The target is a ubiquitin-like domain-containing protein from Eumetazoa, or possibly one domain of it.

Target sequence: MSDRGVLTVRLVRSFEHRNFKPVVYKDVSLDQTVEEFVTFIKRDVSERAGLPPPFKKFDYDTLKIIHQPHGAKTNELVMSLEDDEQLILRNHCRLRTCGVANETELAFFRMEDYKRFKADPHTEW

Starting minibinder: GRFAGLRLNARKRRMFESLWRMLREDLRLFREEFAKLGGGVSAESRAYFRSYRRLFEDVQAALAAN

A model of the two together, with the target as the first chain:
């Protein structure tokens, strides 16, 4: 269905500590708004068996399209720290309008954490 | 431990302190969930808890050594 897609959402508990987990959603309406999708993810995650409690009780608030270089297939999060204006999804946009298509990967995180990480992007340990 | 022998400059020490605080809160959340479930904690959840606890202990040891 051209109006639906499969999306991978990578929950980010911490950028600095590389603490992320992927969740795959099938049959996602690309015509829904970002706000509707965020609400759905937060509800699903809070009830999702198999996620550790720290991932269930975190205040994710922002989705950003992930451009992964060259076929990264691991649980590693490789996300550009640039192009926020184009890649961060705005709540009133529909997913399709914001550039989300079938098989798009999104990071879901707390904006406060992202801003802190951008200011000093050291992840060594 | 995982970080045995690691020297921490001021920047890395702040990162380890941040990680220590995050892991301490994460472990509290595990314990809270386990209390609600009583004996119903799955093997997968126990494995996650052990992994977080091990990392927490390694971070704590690194901070204490510096």
């Amino acid at each position: 269905m051209s109006d639906r897609g499969v999306l991978t959402v990578r929950l980010v508990r911490s950028f600095e500590h590389r603490n992320f987990k992927p969740v795959v959603y099938k049959d996602v309406s690309l015509d829904q708004t970002v706000e509707e999708f965020v609400t759905f993810i937060k509800r699903d995650v809070s009830e999702r068996a198999g996620l550790p409690p720290p991932f269930k009780k975190f205040d994710y608030d922002t989705l950003k399209i992930i451009h992964q270089p060259h076929g990264a297939k691991t649980n590693e999060l490789v996300m550009s720290l640039e192009d926020d204006e184009q890649l961060i999804l705005r709540n009133h946009c529909r997913l399709r309008t914001c550039g989300v298509a079938n098989e798009t990967e999104l990071a879901f995180f707390r904006m406060e954490d992202y801003k802190r990480f951008k200011a000093d992007p050291h992840t060594e340990w | 431990g995982r970080f045995a022998g690691l020297r921490l400059n001021a920047r890395k020490r702040r990162m380890f302190e941040s990680l220590w605080r995050m892991l301490r809160e994460d472990l509290r959340l595990f314990r809270e969930e386990f209390a609600k479930l009583g004996g119903g904690v799955s093997a997968e959840s126990r494995a996650y808890f052990r992994s977080y606890r091990r990392l927490f202990e390694d971070v704590q040891a690194a901070l204490a050594a510096n």

All structures and outcomes here are computed predictions, with no experimental testing behind them.

## Trial 1: R2Y and L29Q

I'd call R2Y with L29Q a big loser for predicted binding. Binder Arg2 has no steady partner, while Leu29, on the first helix, rests against target Pro54. The variant cannot be placed confidently, so a cost for making that nonpolar contact polar is only an inference. The starting design remains the current lead.

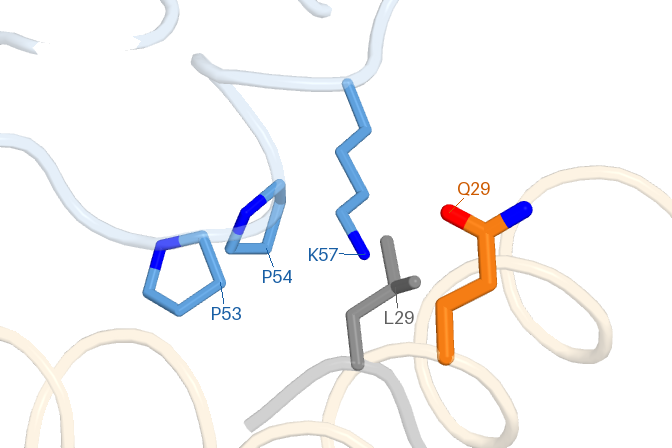
L29Q near target Pro53, Pro54 and Lys57, with the old side chain gray, the new one orange and target residues blue. Throughout, dashed lines are the polar contacts of just the one model drawn; only those that persist from model to model count as bonds in the text.

## Trial 2: Y48Q

Y48Q, on the binder's second helix, strongly favors predicted binding. The tyrosine lies against target Lys21 and Pro52. Glutamine gives up Lys21, keeps Pro52 and hydrogen-bonds to the backbone of target Gly50. Its smaller, flexible amide probably suits this loop better than a ring, even though binder Phe3 loses contact with target Trp125. This variant becomes the current lead.

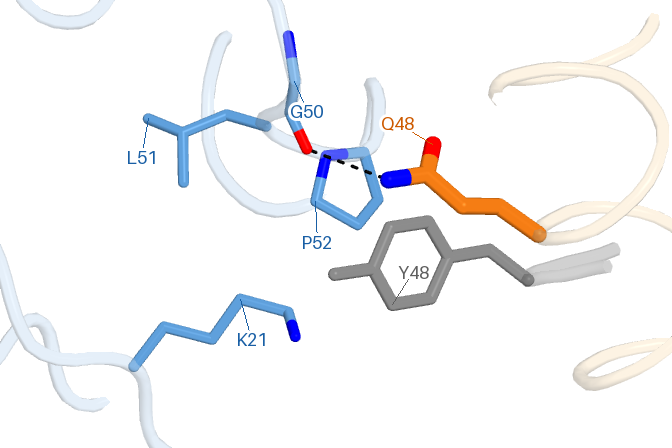
Y48Q beside target Lys21, Gly50 and Pro52.

## Trial 3: M15Y and L29Q

For M15Y with L29Q, the predicted binding outlook is strongly negative. On the first helix, binder Met15 touches target Thr123 and Trp125, whereas tyrosine touches His17, Glu124 and Trp125. Binder position 29 trades target Pro54 for Lys57. I suspect L29Q, which this variant shares with trial 1, but neither mutation is isolated.

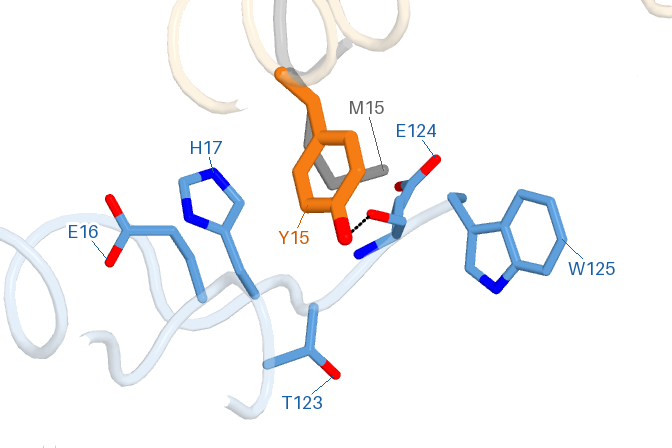
M15Y among target His17, Thr123, Glu124 and Trp125.

## Trial 4: D26V and E32W

Per the model, binding after D26V and E32W falls far below the current lead. Binder Asp26, on the first helix, forms a salt bridge with target Arg13 and touches Pro54, while binder Glu32 only grazes target Lys57. Valine cannot pair with arginine, a plausible cost, but there is no reliable complex to inspect.

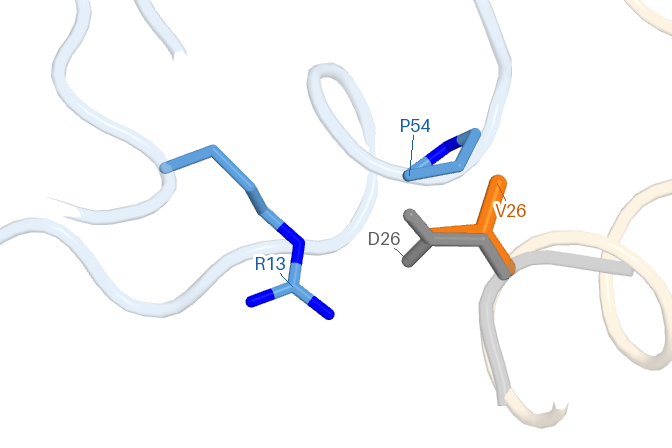
D26V, overlaid on the earlier pose, near target Arg13 and Pro54.

## Trial 5: E33K

In the presence of E33K, modelled binding appears greatly diminished. Binder Glu33, further along the first helix, sits against target Pro53 and forms a salt bridge with Lys56. The variant has no dependable placement, but reversing the charge likely turns that attraction into repulsion.

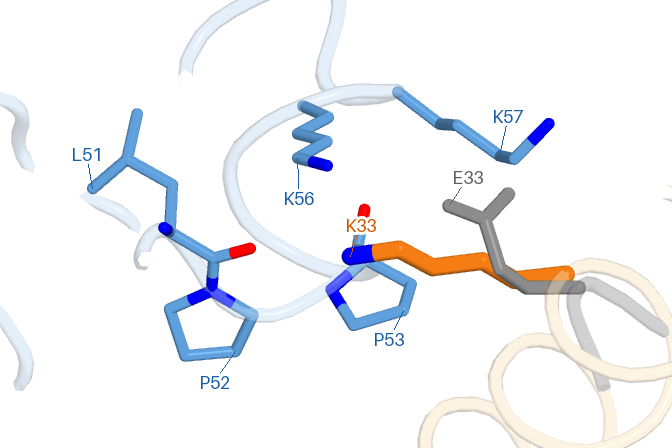
E33K, overlaid on the earlier pose, near target Pro53, Lys56 and Lys57.

## Trial 6: F16G and E33Q

I'd call F16G with E33Q a heavy loss for predicted binding. Binder Phe16 leans on target Trp125, whereas glycine holds no steady contact and may loosen the helix. The binder docks differently, with its Gln33 meeting target Trp125 instead of Pro53 and Lys56. Either mutation could be responsible.

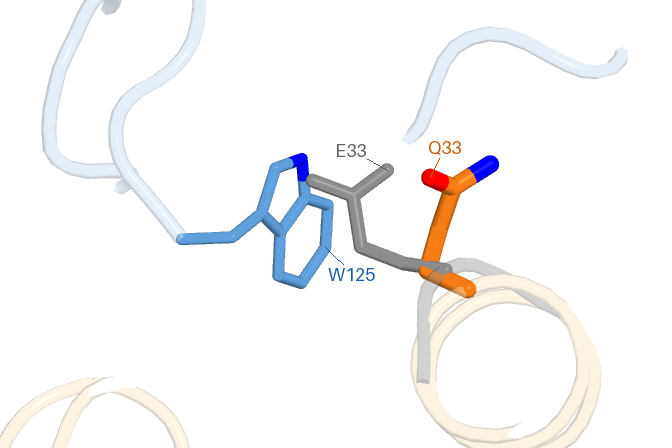
E33Q beside target Trp125, with the old binder overlaid on the new pose.

## Trial 7: L19Q and D26F

L19Q with D26F, within the first helix, strongly disfavors predicted binding. Binder Leu19 ordinarily touches target His17 and Trp125, and binder Asp26 pairs with target Arg13. The variant sits differently: the glutamine meets target Arg18, Phe20 and Leu77, hydrogen-bonding to the Leu77 backbone, and the phenylalanine meets target Thr8. These contacts apparently cannot replace the originals.

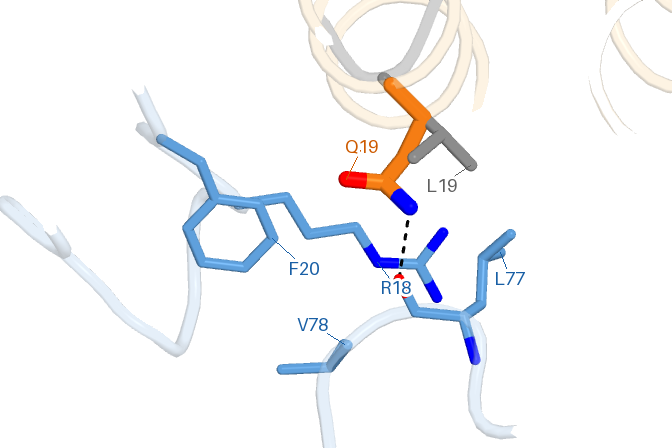
L19Q near target Arg18, Phe20 and Leu77, with the old binder overlaid on the new pose.

## Trial 8: E33H and Y52K

For E33H with Y52K, the computed binding outlook is very poor. Histidine removes the negative charge facing target Lys56, and lysine replaces a second-helix ring lying against target Pro52 and Pro54. Both could hurt, but the variant's placement is too uncertain to say how.

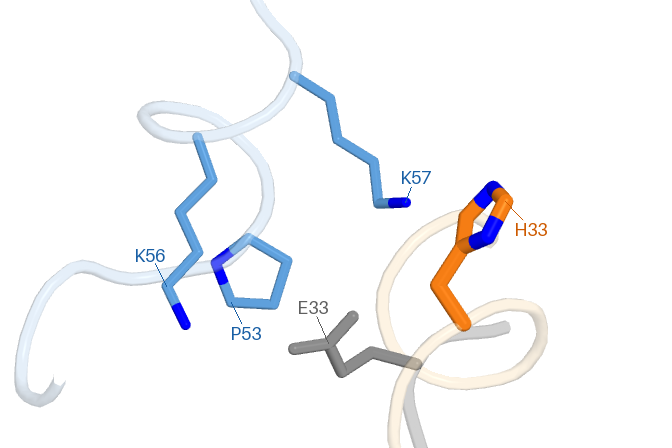
E33H, overlaid on the earlier pose, near target Pro53, Lys56 and Lys57.

## Trial 9: L29Y and Y52V

Per the model, binding after L29Y and Y52V moves sharply downward. Binder Tyr29 keeps target Pro54 and adds Lys57 and Phe58, and binder Glu25 gains a salt bridge with target Arg13. However, the short valine loses target Pro52 and Pro54, binder Phe30 leaves Pro52, and binder Gln48 loses its hydrogen bond. My reading is that the fit around the prolines outweighs the additions.

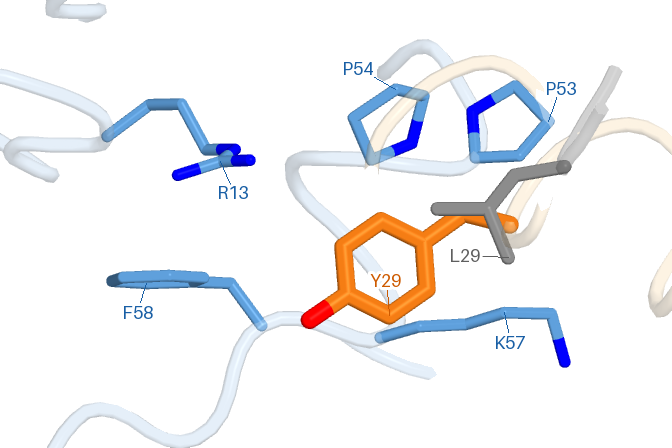
L29Y near target Pro54, Lys57 and Phe58.

## Trial 10: L19F

In the presence of L19F, predicted binding appears essentially unaffected. Phenylalanine touches target His17 and Trp125 just as leucine does, and backbone hydrogen bonds now link binder positions 15 and 19 to His17. The site seems to tolerate a larger hydrophobic side chain without rewarding it. The current lead keeps Leu19.

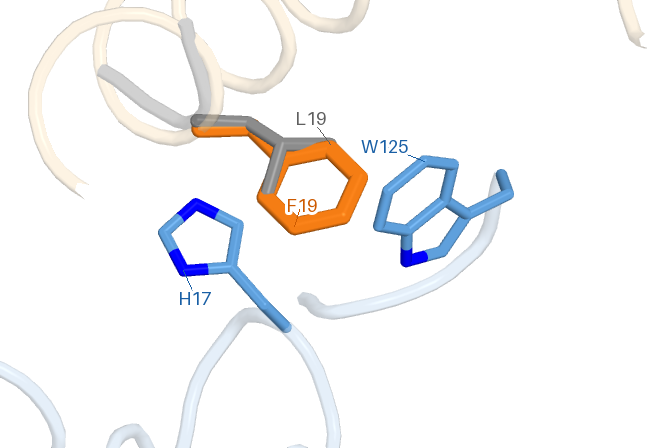
L19F beside target His17 and Trp125.

## Trial 11: E44Q and Q48E

I'd call E44Q with Q48E a major loser for expected binding. Binder position 44 only brushes target Gly50 either way. Binder Glu48 still touches target Pro52 but loses the Gly50 hydrogen bond, plausibly because a carboxylate lacks the amide's donor group. Binder Ser18 also loses its hydrogen bond to target His17, and binder Leu29 leaves target Pro54. Q48E is the likelier cause, though it is not tested alone.

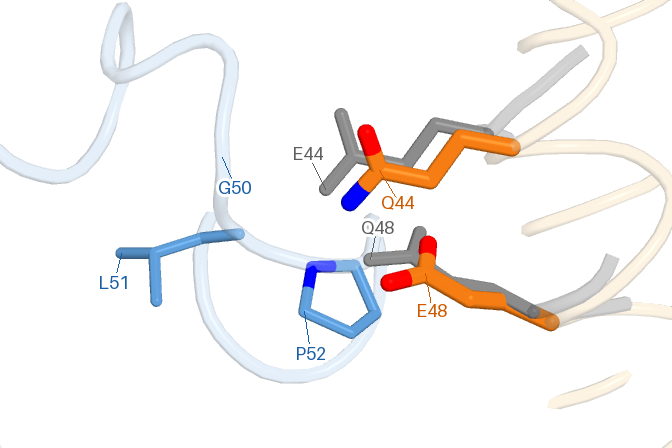
Q48E and E44Q near target Gly50, Leu51 and Pro52.

## Trial 12: E44K

E44K, on the second helix, has a roughly neutral influence on predicted binding. Glutamate and lysine both just skim target Gly50, so charge probably matters little at this edge of the interface. The mutation is not kept.

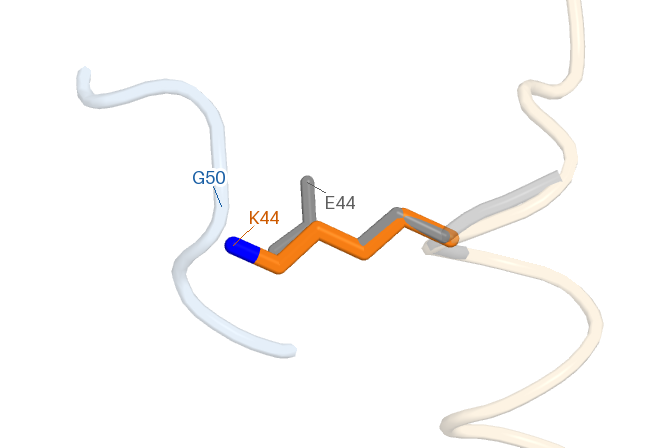
E44K near target Gly50.

## Trial 13: F30V and E32Q

For F30V with E32Q, the modelled binding outlook is strongly negative. Binder Phe30 spans target Pro52, Pro53 and Pro54, while binder Glu32 hardly reaches target Lys57. Aromatic faces pack well against proline rings, so I suspect the smaller valine, but no trustworthy complex emerges to check that.

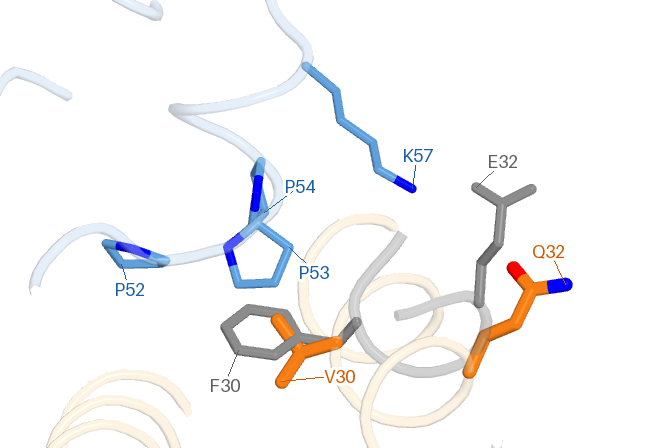
F30V and E32Q near target Pro52, Pro53, Pro54 and Lys57.

## Trial 14: M15Y and K36R

Per the model, binding after M15Y and K36R moves upward, and both join Y48Q in the current lead. Binder Tyr15 keeps target Trp125 and trades Thr123 for His17, giving it aromatic neighbours. Binder Lys36 sits near the like-charged target Lys57, whereas arginine makes no steady contact. Better ring packing, less repulsion or both could explain the gain.

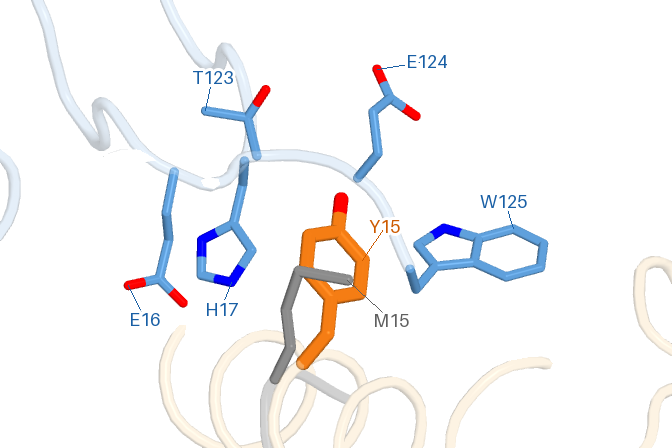
M15Y near target His17, Thr123 and Trp125.

## Trial 15: L19E and Y52F

In the presence of L19E and Y52F, computed binding appears much weaker. Binder Glu19 still touches and hydrogen-bonds to target His17, while binder Phe52 keeps target Pro54 and trades Pro52 for Phe55. The binder shifts, bringing its Arg2 and Phe3 to target His17 and its Lys12 to target Thr123. Meanwhile, its Ser18 loses hydrogen bonds to target Glu16 and His17, and its Met22 leaves His17. A charge at a hydrophobic position may drive this, though the missing hydroxyl could contribute.

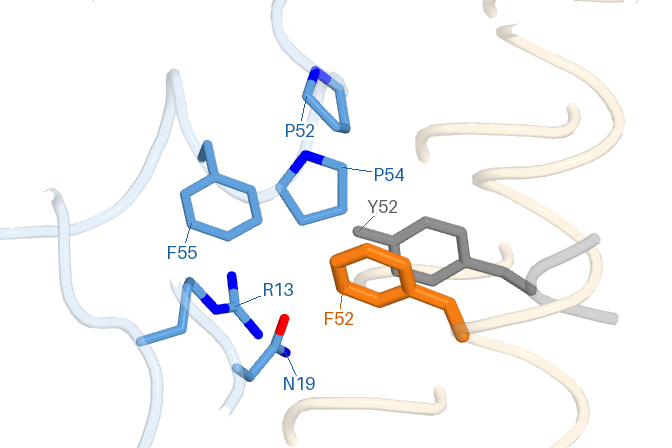
Y52F near target Pro52, Pro54 and Phe55.

## Trial 16: D26S and E33L

I'd call D26S with E33L a loser by a wide margin in predicted binding. Serine cannot reproduce binder Asp26's salt bridge with target Arg13, and leucine replaces the glutamate against target Pro53. No convincing binding mode is found, perhaps because this positively charged surface needs those acids.

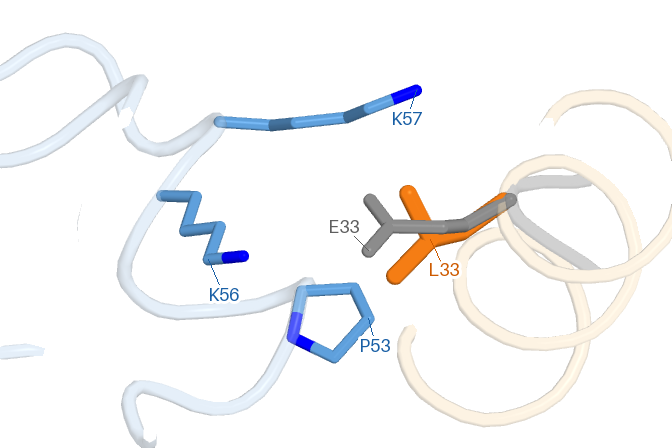
E33L, overlaid on the earlier pose, near target Pro53, Lys56 and Lys57.

## Trial 17: D26F

D26F alone, within the binding region, strongly disfavors predicted binding. The ring touches target Arg13, Asn19 and Pro54, but the Arg13 salt bridge is gone. Binder Met22 also loses Arg13, and binder Tyr52 loses Pro54. Bulk seems a poor substitute for charge here, consistent with the other variants that replace Asp26.

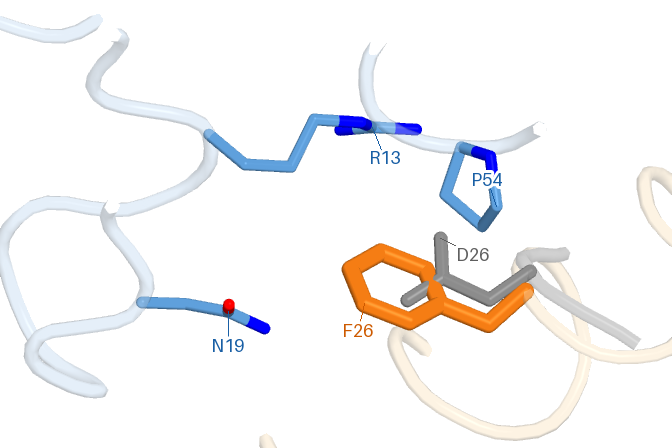
D26F among target Arg13, Asn19 and Pro54.

## Trial 18: E33G

For E33G, the predicted binding outlook is very unfavorable. In the current lead, Glu33 touches target Pro53 without the earlier Lys56 salt bridge, and glycine loses that packing. Binder Glu32 loses its salt bridge to target Lys57, binder Arg36 approaches that same positive charge, and binder Ser18 loses its hydrogen bond to target Glu16. Lost packing and a more flexible helix may both contribute.

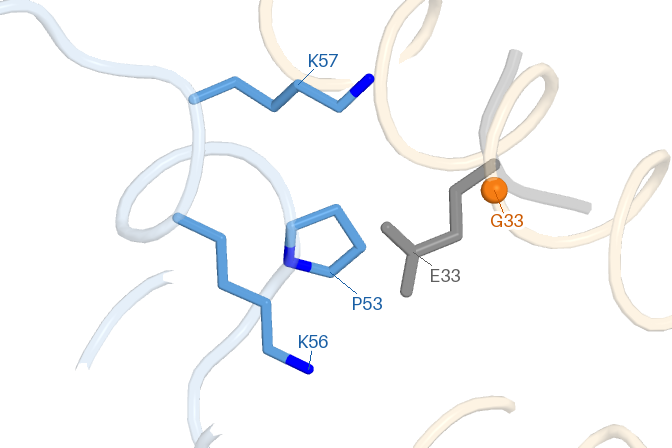
E33G near target Pro53, Lys56 and Lys57.

## What the predictions favor

The best design comes from trial 14. It carries M15Y, K36R and Y48Q, and its predicted binding is far better than the start's.

Final sequence: GRFAGLRLNARKRRYFESLWRMLREDLRLFREEFARLGGGVSAESRAQFRSYRRLFEDVQAALAAN

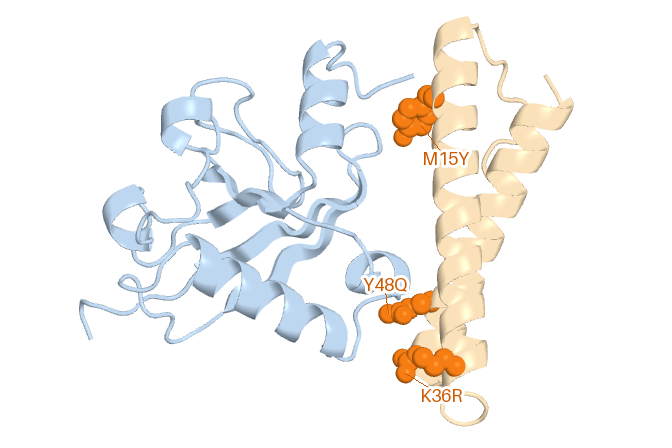
The final complex, with the target pale blue, the binder pale orange and side chains that differ from the start as orange spheres.

The predictions favor a binder that covers target Pro52 to Pro54 with aromatic rings, here its Phe30 and Tyr52, and offers the target Gly50 backbone an amide, here its Gln48. They also favor acids along the first helix: binder Asp26 for target Arg13, binder Glu32 for target Lys57, and binder Glu33 beside target Pro53 and Lys56. Around target His17 and Trp125, the preferred binder residues are aromatic or hydrophobic, namely Tyr15, Phe16 and leucine or phenylalanine at 19. Binder Ser18 and Met22 add contacts to His17, and binder Arg11 pairs with target Asp120.

The clearest things to avoid are a bulky nonpolar replacement for binder Asp26 and lysine or glycine at binder position 33. Polar replacements at binder positions 19 and 29, an acid at 48, and loss of the rings at 16, 30 or 52 also look unfavorable, though that evidence comes from paired mutations. Binder position 44 is predicted to accept either charge.